User: How can an antibody grip a surface that mixes charged side chains, hydrophobic groups and exposed backbone, when every polar group it buries must give up water? My target is a DUF6922 domain-containing protein from Bacteroidota.

Target sequence: MKKLRNSSQKPNLHPKFFWDTDIDKLDWQKAYLAVIARIIERGGQDEIDEIVYFYGYKKVIKAIRDEIHFLPDYAIDDALKFFPELEKEKMHCYLNRKDKPYHWI

Starting antibody Fv: VH: EVQLVQSGAEVKKPGESLKISCKGSGYSDTDYVIAWVRQMPGKGLEWMGMIFIESSKTRYSPSFQGQVTISADKSITTAYLQWSSLKASDTAMYYCARAPSPIRYYLDYWGQGTLVTVSS VL: DIVMTQTPLSSPVTLGQPASISCRSSQSPPRRRRGQGLSWLQQRPGQPPRLLIYKLSNRASGVPDRFSGSGAGTDFTLKISRVEAEDVGVYYCMQAYGVLLTFGGGTKVEIK

Co-folded model of the target and the binder:
Amino acid sequence: MKKLRNSSQKPNLHPKFFWDTDIDKLDWQKAYLAVIARIIERGGQDEIDEIVYFYGYKKVIKAIRDEIHFLPDYAIDDALKFFPELEKEKMHCYLNRKDKPYHWI
Amino acid sequence: EVQLVQSGAEVKKPGESLKISCKGSGYSDTDYVIAWVRQMPGKGLEWMGMIFIESSKTRYSPSFQGQVTISADKSITTAYLQWSSLKASDTAMYYCARAPSPIRYYLDYWGQGTLVTVSS
Amino acid sequence: DIVMTQTPLSSPVTLGQPASISCRSSQSPPRRRRGQGLSWLQQRPGQPPRLLIYKLSNRASGVPDRFSGSGAGTDFTLKISRVEAEDVGVYYCMQAYGVLLTFGGGTKVEIK
Repeated sequence: MKKLRNSSQKPNLHPKFFWDTDIDKLDWQKAYLAVIARIIERGGQDEIDEIVYFYGYKKVIKAIRDEIHFLPDYAIDDALKFFPELEKEKMHCYLNRKDKPYHWI
Repeated sequence: EVQLVQSGAEVKKPGESLKISCKGSGYSDTDYVIAWVRQMPGKGLEWMGMIFIESSKTRYSPSFQGQVTISADKSITTAYLQWSSLKASDTAMYYCARAPSPIRYYLDYWGQGTLVTVSS
Repeated sequence: DIVMTQTPLSSPVTLGQPASISCRSSQSPPRRRRGQGLSWLQQRPGQPPRLLIYKLSNRASGVPDRFSGSGAGTDFTLKISRVEAEDVGVYYCMQAYGVLLTFGGGTKVEIK
């Protein structure tokens, strides 16, 4: 059976990923950038599949490339493995790091 | 019903160009991938490369980089595999196959194959 | 570069008996992708390949439950609990890792 991708539902994600958040009050559609970033940093393939199912591939890829401002280096590398269409040199979370002196250390 | 229909068998001479096609039907999304796979006579499967249909970005196996060109026309749901100068060693069966999502790398539907024969 | 090594090369099996096909990857995927890009294909004589198992252990639509996939680390197994005549063909494992798709060398299943 095909699940509907619908804003009235929440993604099938274990609460352990959101230890610092009141998930009962979370607006899953408005918080998509935070949710996607969190799952790239801490999730496995099943969680990546779930955010792609819930948000849609186009929205997820656009979020990673254009909208997420920061990911740690290991998460950028993991994002490239999860999403082989991505190009590191076009990702804002990577480009923003290149512009800041802190990351030269 | 998802189908991949490939262009017909080809008999060519060394040095000739060739472009074979893989036309999809039964799906409307464009966030899928088409992979091209070679099977030499009596041999196993070899991944040649793939194209991300929505972006038209291509990725090639190192063994095939610079040897073939993969392209697509998403307005007619068709992917292509192209040689500028065929060799006798290009004689093989060529399959296209679909990955239903760019992040789920399994090939769920396969074309019927295009036999390419290159001989003097 | 990932190399997928299949054993055995040929598996002659008595009708109704089990078959077991092994696939070994030269590299493990990163910490959070274990086995998720591993699939099995069946190619019957004269036919294109078809998907049998995806994401390590999920049967594709229309695949009988006598087929099962499993694995841990770099070692993966396809089992056929009771081989039937229609199961004759060549079986390939395939691993997806980043942009790379890599096939195993194939295992021929035949009735003896």

Expert: It has to match both shape and chemistry. All structures and outcomes here come from computation, not from measurement. Binder residues carry HC or LC, for heavy or light chain, and all others are the target's. Numbering runs sequentially along each chain, not by an antibody scheme.

User: HC Arg59 hydrogen-bonds to the Pro84 backbone. LC Arg32 bonds to the backbone of Ile40, Gly43 and Gln45, touches Phe82 and forms a salt bridge with Asp78. Does tyrosine in place of each arginine favour binding or disfavour it?

Expert: The prediction strongly disfavours it. No reliable bound arrangement emerges, so contacts cannot explain the loss, and neither replacement can be singled out.

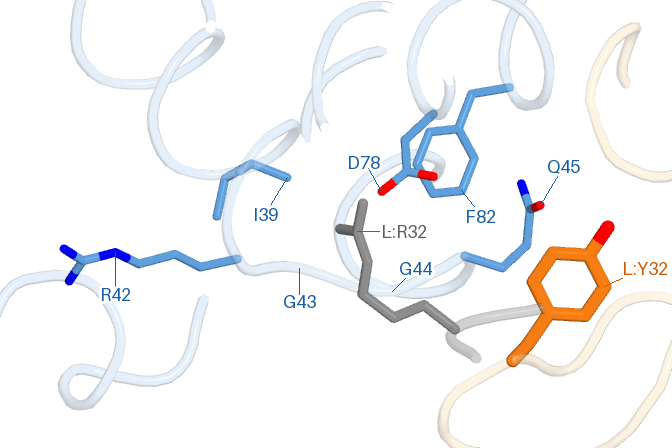
Tyrosine (orange) in place of LC Arg32 (gray), with target residues including Gly43, Asp78 and Phe82 in blue. Only one of the repeated predictions is pictured each time, with dashes for its possible hydrogen bonds; some don't hold up in repeat predictions, and the text doesn't count them.

User: HC Lys57 touches Glu85 and pairs with Glu87, while HC Tyr105 rests on Pro84. With threonine in place of the lysine and leucine in place of the tyrosine, which way would binding move?

Expert: Upward, by prediction, making this the best design so far. Threonine still touches Glu85 and leucine still covers Pro84. The Glu87 salt bridge seems dispensable, though the contacts do not explain the gain.

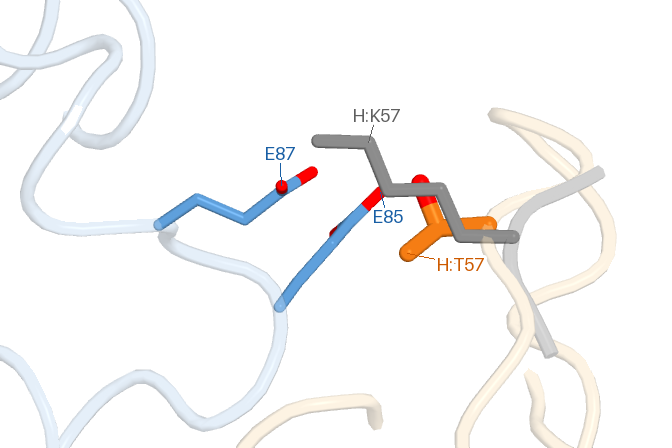
Threonine in place of HC Lys57, beside target Glu85 and Glu87.

User: HC Pro102 touches Tyr57, and HC Ile103 sits against Val52, Tyr57 and Phe83. Does a mutant with methionine in place of the proline and threonine in place of the isoleucine lose affinity?

Expert: Yes, predicted affinity falls. Methionine keeps Tyr57 and HC Arg104 picks up Gln45, but threonine loses Val52. A smaller, polar residue may suit this hydrophobic patch poorly, although either replacement could be responsible.

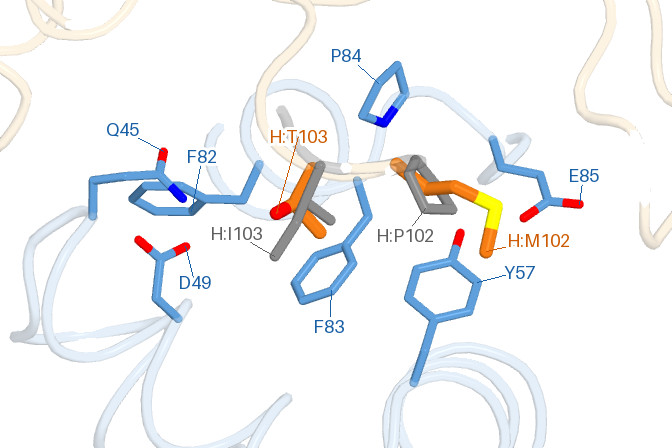
Methionine in place of HC Pro102 and threonine in place of HC Ile103, near target Tyr57 and Phe83.

User: HC Phe52 lies against Pro84 and Glu85, and HC Arg59 now bonds to the backbone of Pro84, Glu85 and Leu86. Identify the impact of leucine in place of HC Phe52 with phenylalanine in place of HC Arg59.

Expert: Predicted binding strength drops sharply, and the mutant cannot be placed on the target with confidence. Phenylalanine's side chain cannot donate hydrogen bonds and leucine lacks a flat ring; either might matter.

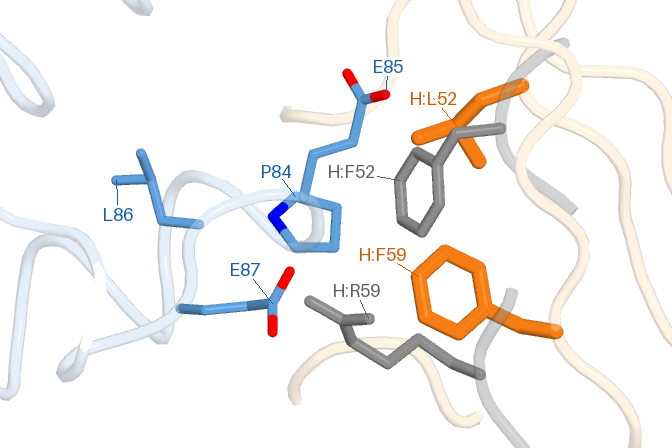
Leucine in place of HC Phe52 and phenylalanine in place of HC Arg59, near target Pro84 through Glu87.

User: LC Arg31 only grazes Glu41, Tyr74 and Asp78. Does histidine in its place favour binding or disfavour it?

Expert: Neither, the prediction suggests, so arginine stays. Histidine makes no lasting contact, and there is probably little to lose at this position.

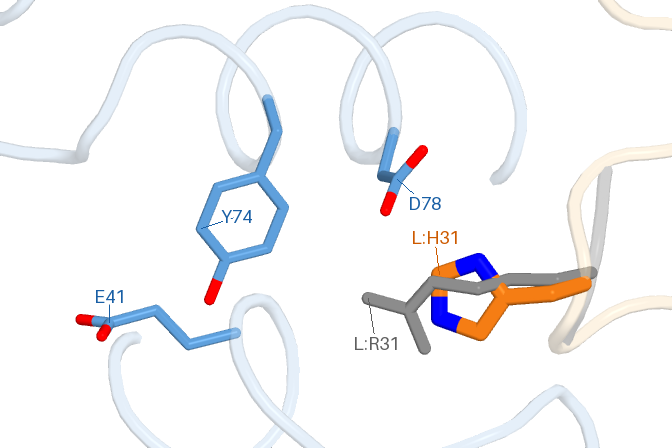
Histidine in place of LC Arg31, near target Glu41, Tyr74 and Asp78.

User: Suppose the only replacement is isoleucine in place of HC Phe52, the ring against Pro84 and Glu85. Where would binding go?

Expert: Steeply downward in the model, with no dependable bound structure. Aromatic faces often stack well on proline, and a branched aliphatic side chain presumably cannot reproduce that fit.

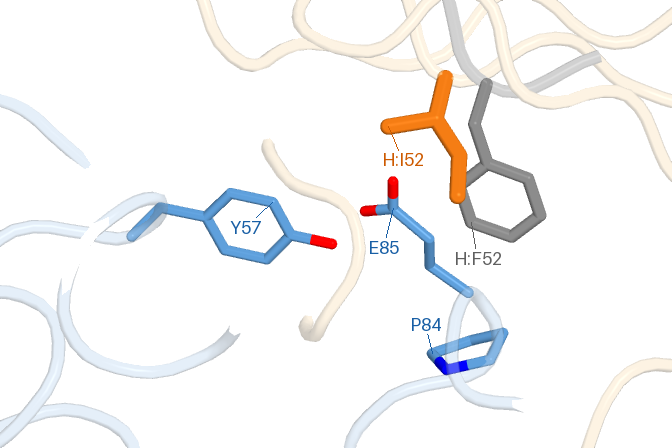
Isoleucine in place of HC Phe52, near target Tyr57, Pro84 and Glu85.

User: HC Arg104 forms a salt bridge with Asp49. Does histidine in its place cost affinity?

Expert: No, predicted affinity rises, and this becomes the best design so far. Histidine hydrogen-bonds to Asp49 and leans on Gln45. Elsewhere, HC Arg59 reaches Glu87 and LC Arg32 bonds to the Glu41 backbone. A compact ring may fit here better than a long, flexible cation.

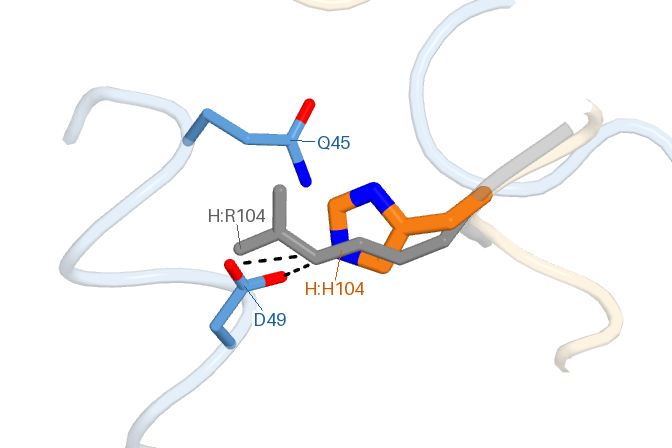
Histidine in place of HC Arg104, beside target Gln45 and Asp49.

User: What is the impact of alanine in place of HC Ile103, which contacts Val52, Tyr57 and Phe83?

Expert: Computed binding strength decreases greatly. Alanine reaches only Phe83, and HC Arg59 slips off Glu87. A methyl group probably leaves too much of the hydrophobic patch uncovered.

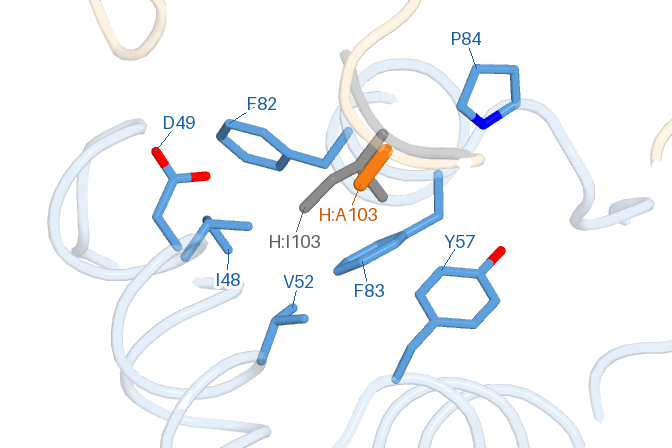
Alanine in place of HC Ile103, near target Val52, Tyr57 and Phe83.

User: HC Arg59 holds the backbone from Pro84 to Leu86 and touches Glu87, while LC Gly98 skims Pro84. Does valine in place of the arginine, with tryptophan in place of the glycine, favour binding or disfavour it?

Expert: It heavily disfavours modelled binding. Neither new residue keeps a stable contact, and LC Arg32 loses its Glu41 bond. Releasing the target loop's backbone is a plausible cause, but the tryptophan may contribute.

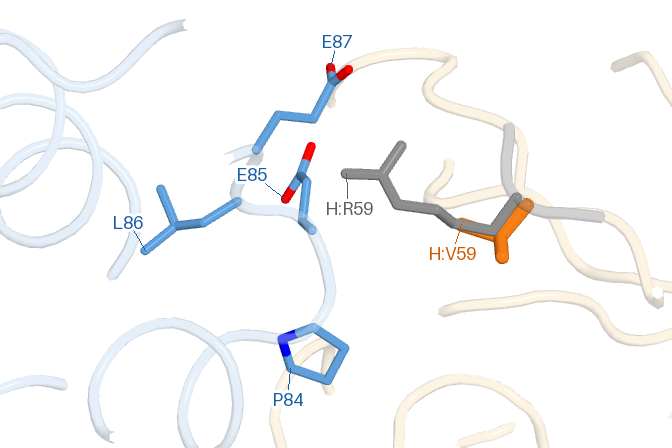
Valine in place of HC Arg59, near target Pro84 through Glu87.

User: HC Pro102 rests on Tyr57. If the best design so far acquires tyrosine in its place, which way would binding move?

Expert: Downward, the model suggests. Tyrosine keeps Tyr57 and adds Glu85, so contacts do not explain the decline. Proline's rigidity may help shape the binder's loop.

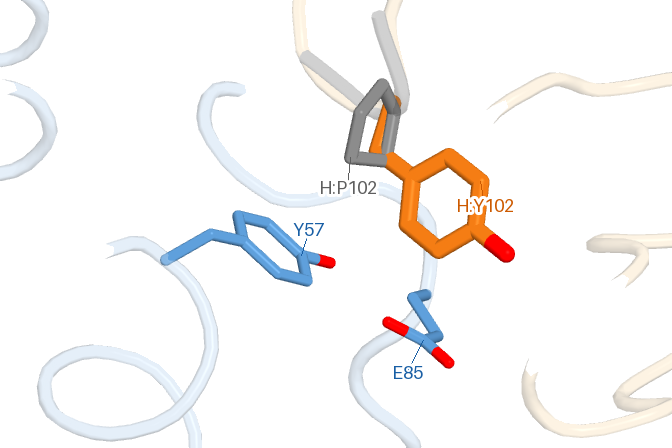
Tyrosine in place of HC Pro102, beside target Tyr57 and Glu85.

User: HC His104 engages Gln45 and Asp49. LC Arg33 bonds to Gln45 and the Lys81 backbone and touches Phe82. Is affinity lost with glutamine in place of the histidine and tryptophan in place of the arginine?

Expert: Yes, a loss is predicted. Glutamine merely brushes Met1, Lys2 and Asp49, and tryptophan hardly reaches Gln45. HC Arg59 also loses Glu87, and LC Arg32 loses Glu41. The missing hydrogen bonds probably matter, though each replacement's share is unknown.

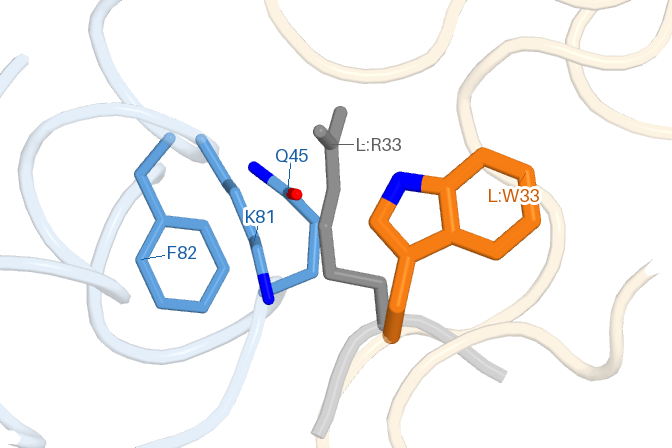
Tryptophan in place of LC Arg33, near target Gln45, Lys81 and Phe82.

User: HC Leu105 covers Pro84. LC Arg32 engages Asp78, Phe82 and the backbone of Ile40, Glu41, Gly43 and Gln45. Identify the impact of valine in place of the leucine with lysine in place of the arginine.

Expert: Expected binding strength decreases. Valine has no steady partner, perhaps being too short. Lysine keeps the Asp78 salt bridge but loses Ile40 and Gly43, and HC Arg59 leaves Glu87. This mutant alone cannot separate the effects.

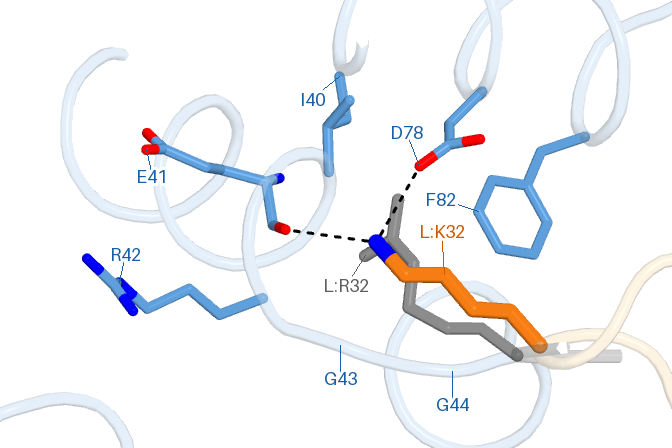
Lysine in place of LC Arg32, near target Glu41, Asp78 and Phe82.

User: Starting from those same arginine contacts, does lysine in place of LC Arg32 favour or disfavour binding by itself?

Expert: Neither, it seems from the prediction, and arginine is retained. Lysine keeps Asp78, Phe82 and the backbone bonds to Ile40 and Glu41, so either cation apparently serves. That points to valine in place of HC Leu105 as the previous mutant's likely problem.

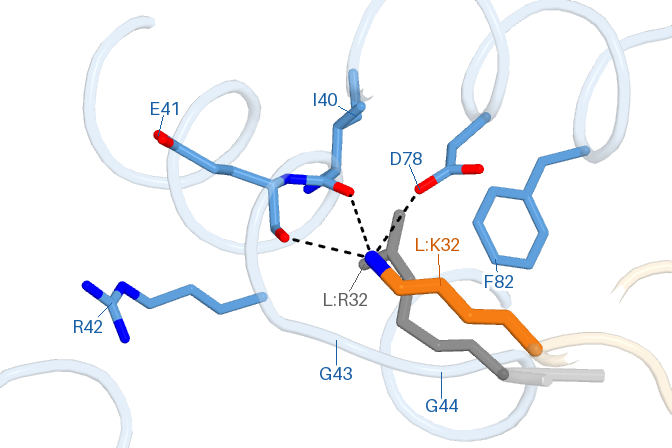
Lysine in place of LC Arg32, near target Ile40, Glu41 and Asp78.

User: Where would binding move with leucine in place of HC Ile103, against Val52, Tyr57 and Phe83?

Expert: Downward, by prediction. Leucine touches the same residues, so the difference presumably lies in finer shape, with isoleucine's branching fitting more snugly.

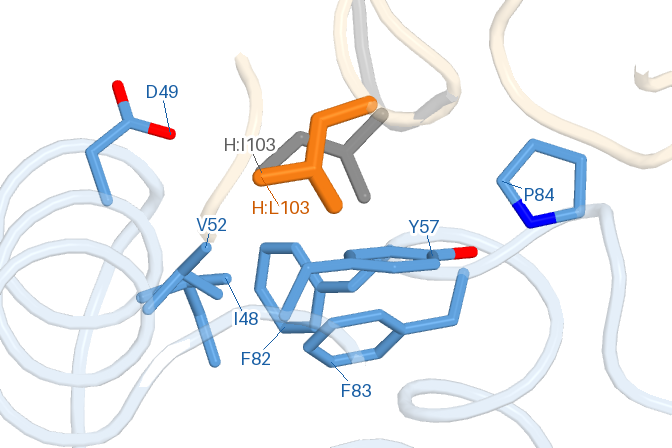
Leucine in place of HC Ile103, near target Val52, Tyr57 and Phe83.

User: HC Glu54 lies along Lys58 and forms a salt bridge with it. Does affinity fall with aspartate in its place, plus tyrosine in place of HC Ile103 on that hydrophobic patch?

Expert: Yes, computed affinity falls. Aspartate keeps only the salt bridge. Tyrosine retains the patch, adds Ile48 and bonds to Gln45 and Asp49, but HC His104 loses Gln45, and HC Arg59 loses its Glu85 bond and Glu87 contact. The larger ring may unsettle the interface, though the shorter acid could also contribute.

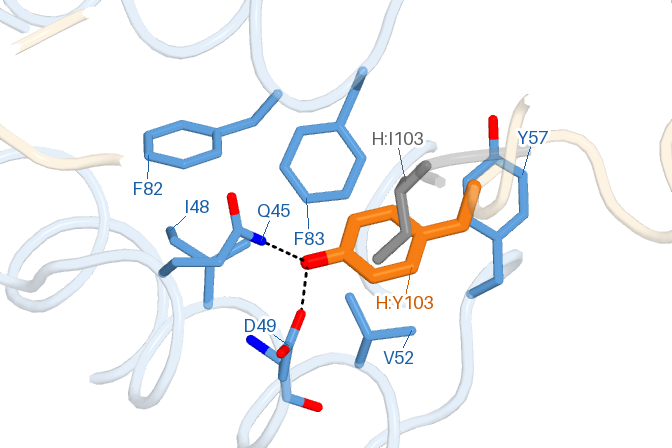
Tyrosine in place of HC Ile103, near target Gln45, Asp49 and Tyr57.

User: HC Thr57 now touches and hydrogen-bonds to Glu85. What is the impact of valine in its place, together with lysine in place of LC Arg32, the partner of Asp78, Phe82 and nearby backbone?

Expert: Predicted binding strength is essentially unaffected, and neither is adopted. Valine touches Glu85 without the bond, lysine keeps Asp78 but loses Gly43, and HC Asp31 gains contact with Tyr57. Threonine's hydrogen bond appears nonessential.

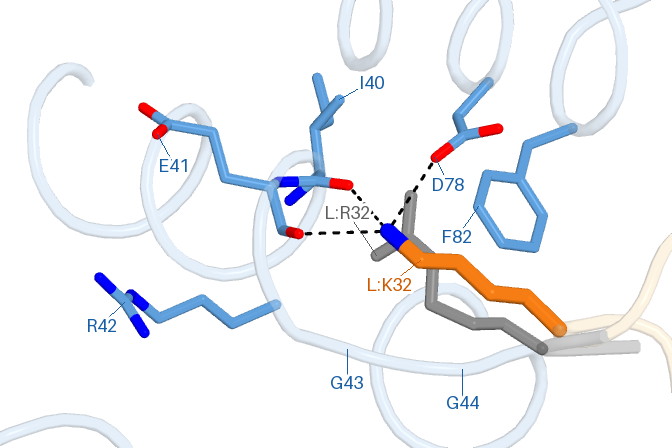
Lysine in place of LC Arg32, near target Gly43, Asp78 and Phe82.

User: HC Arg59 holds the backbone from Pro84 to Leu86 and touches Glu87, while LC Val99 grazes Pro84. Does lysine in place of the arginine, with alanine in place of the valine, favour binding or disfavour it?

Expert: The prediction favours it, giving a new best design so far. Lysine bonds to the Pro84 and Leu86 backbone and lies against Glu85. Alanine skims Leu80 and Pro84, while LC Arg32 loses its Glu41 bond. Lysine seems to preserve arginine's role, but either replacement could supply the gain.

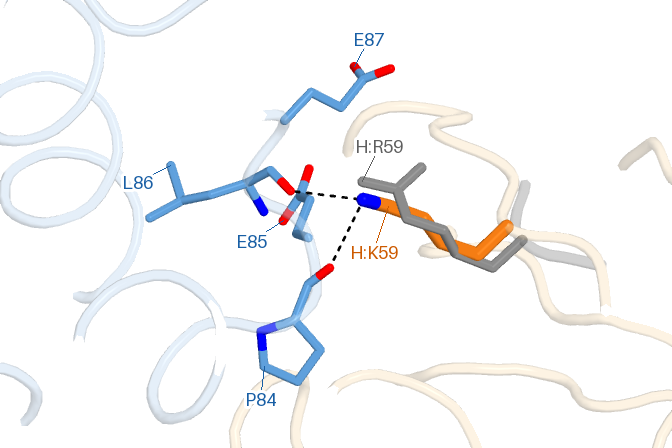
Lysine in place of HC Arg59, beside target Pro84 through Glu87.

User: HC His104 engages Gln45 and Asp49, and HC Leu105 covers Pro84. With arginine back in place of the histidine and tyrosine in place of the leucine, which way would binding move?

Expert: Far downward in the model. Arginine pairs with Asp49 and tyrosine touches Pro84, but Gln45 loses both the histidine contact and its bond to LC Arg33. The bulkier pair may disturb the fit around Gln45.

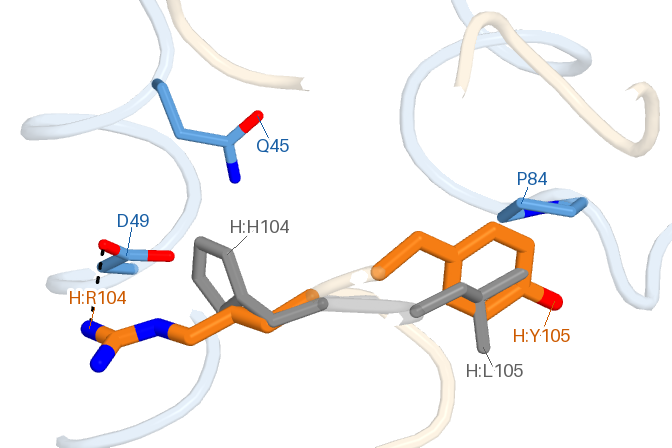
Arginine in place of HC His104 and tyrosine in place of HC Leu105, near target Gln45, Asp49 and Pro84.

User: Which design ranks best overall?

Expert: The one carrying HC Thr57, HC Lys59, HC His104, HC Leu105 and LC Ala99. It is predicted to bind far better than the start, with a confidently modelled interface.

Its sequence: VH: EVQLVQSGAEVKKPGESLKISCKGSGYSDTDYVIAWVRQMPGKGLEWMGMIFIESSTTKYSPSFQGQVTISADKSITTAYLQWSSLKASDTAMYYCARAPSPIHLYLDYWGQGTLVTVSS VL: DIVMTQTPLSSPVTLGQPASISCRSSQSPPRRRRGQGLSWLQQRPGQPPRLLIYKLSNRASGVPDRFSGSGAGTDFTLKISRVEAEDVGVYYCMQAYGALLTFGGGTKVEIK

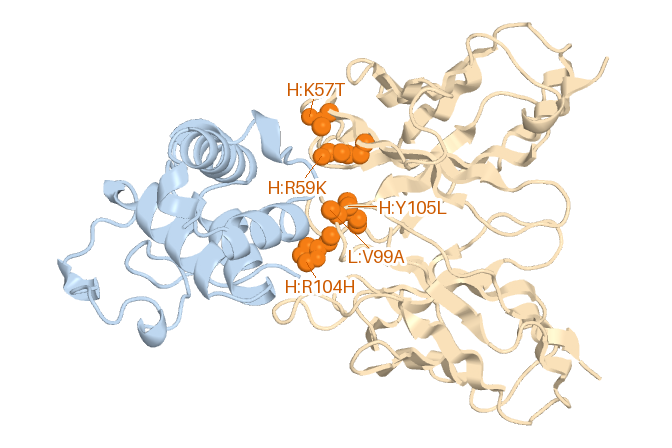
The whole final complex, with the target pale blue, the binder pale orange and side chains that differ from the start as orange spheres.

User: What does this target want from a binder?

Expert: The predictions favour closely fitted hydrophobic contacts: HC Ile103 on Val52, Tyr57 and Phe83, rigid HC Pro102 beside it, and aromatic HC Phe52 with HC Leu105 around Pro84.

They also favour long, positive hydrogen-bond donors at exposed backbone: lysine or arginine at HC 59 for the Pro84 loop, either at LC 32 near Asp78, and probably LC Arg33 at Lys81. At Gln45 and Asp49, compact HC His104 is preferred to arginine.

They argue against shrinking or reshaping HC Ile103, making HC Phe52 aliphatic or adding bulk at HC Pro102. Shortening HC Leu105 and putting uncharged residues in place of those positive donors also look unfavourable, though that evidence comes from paired replacements.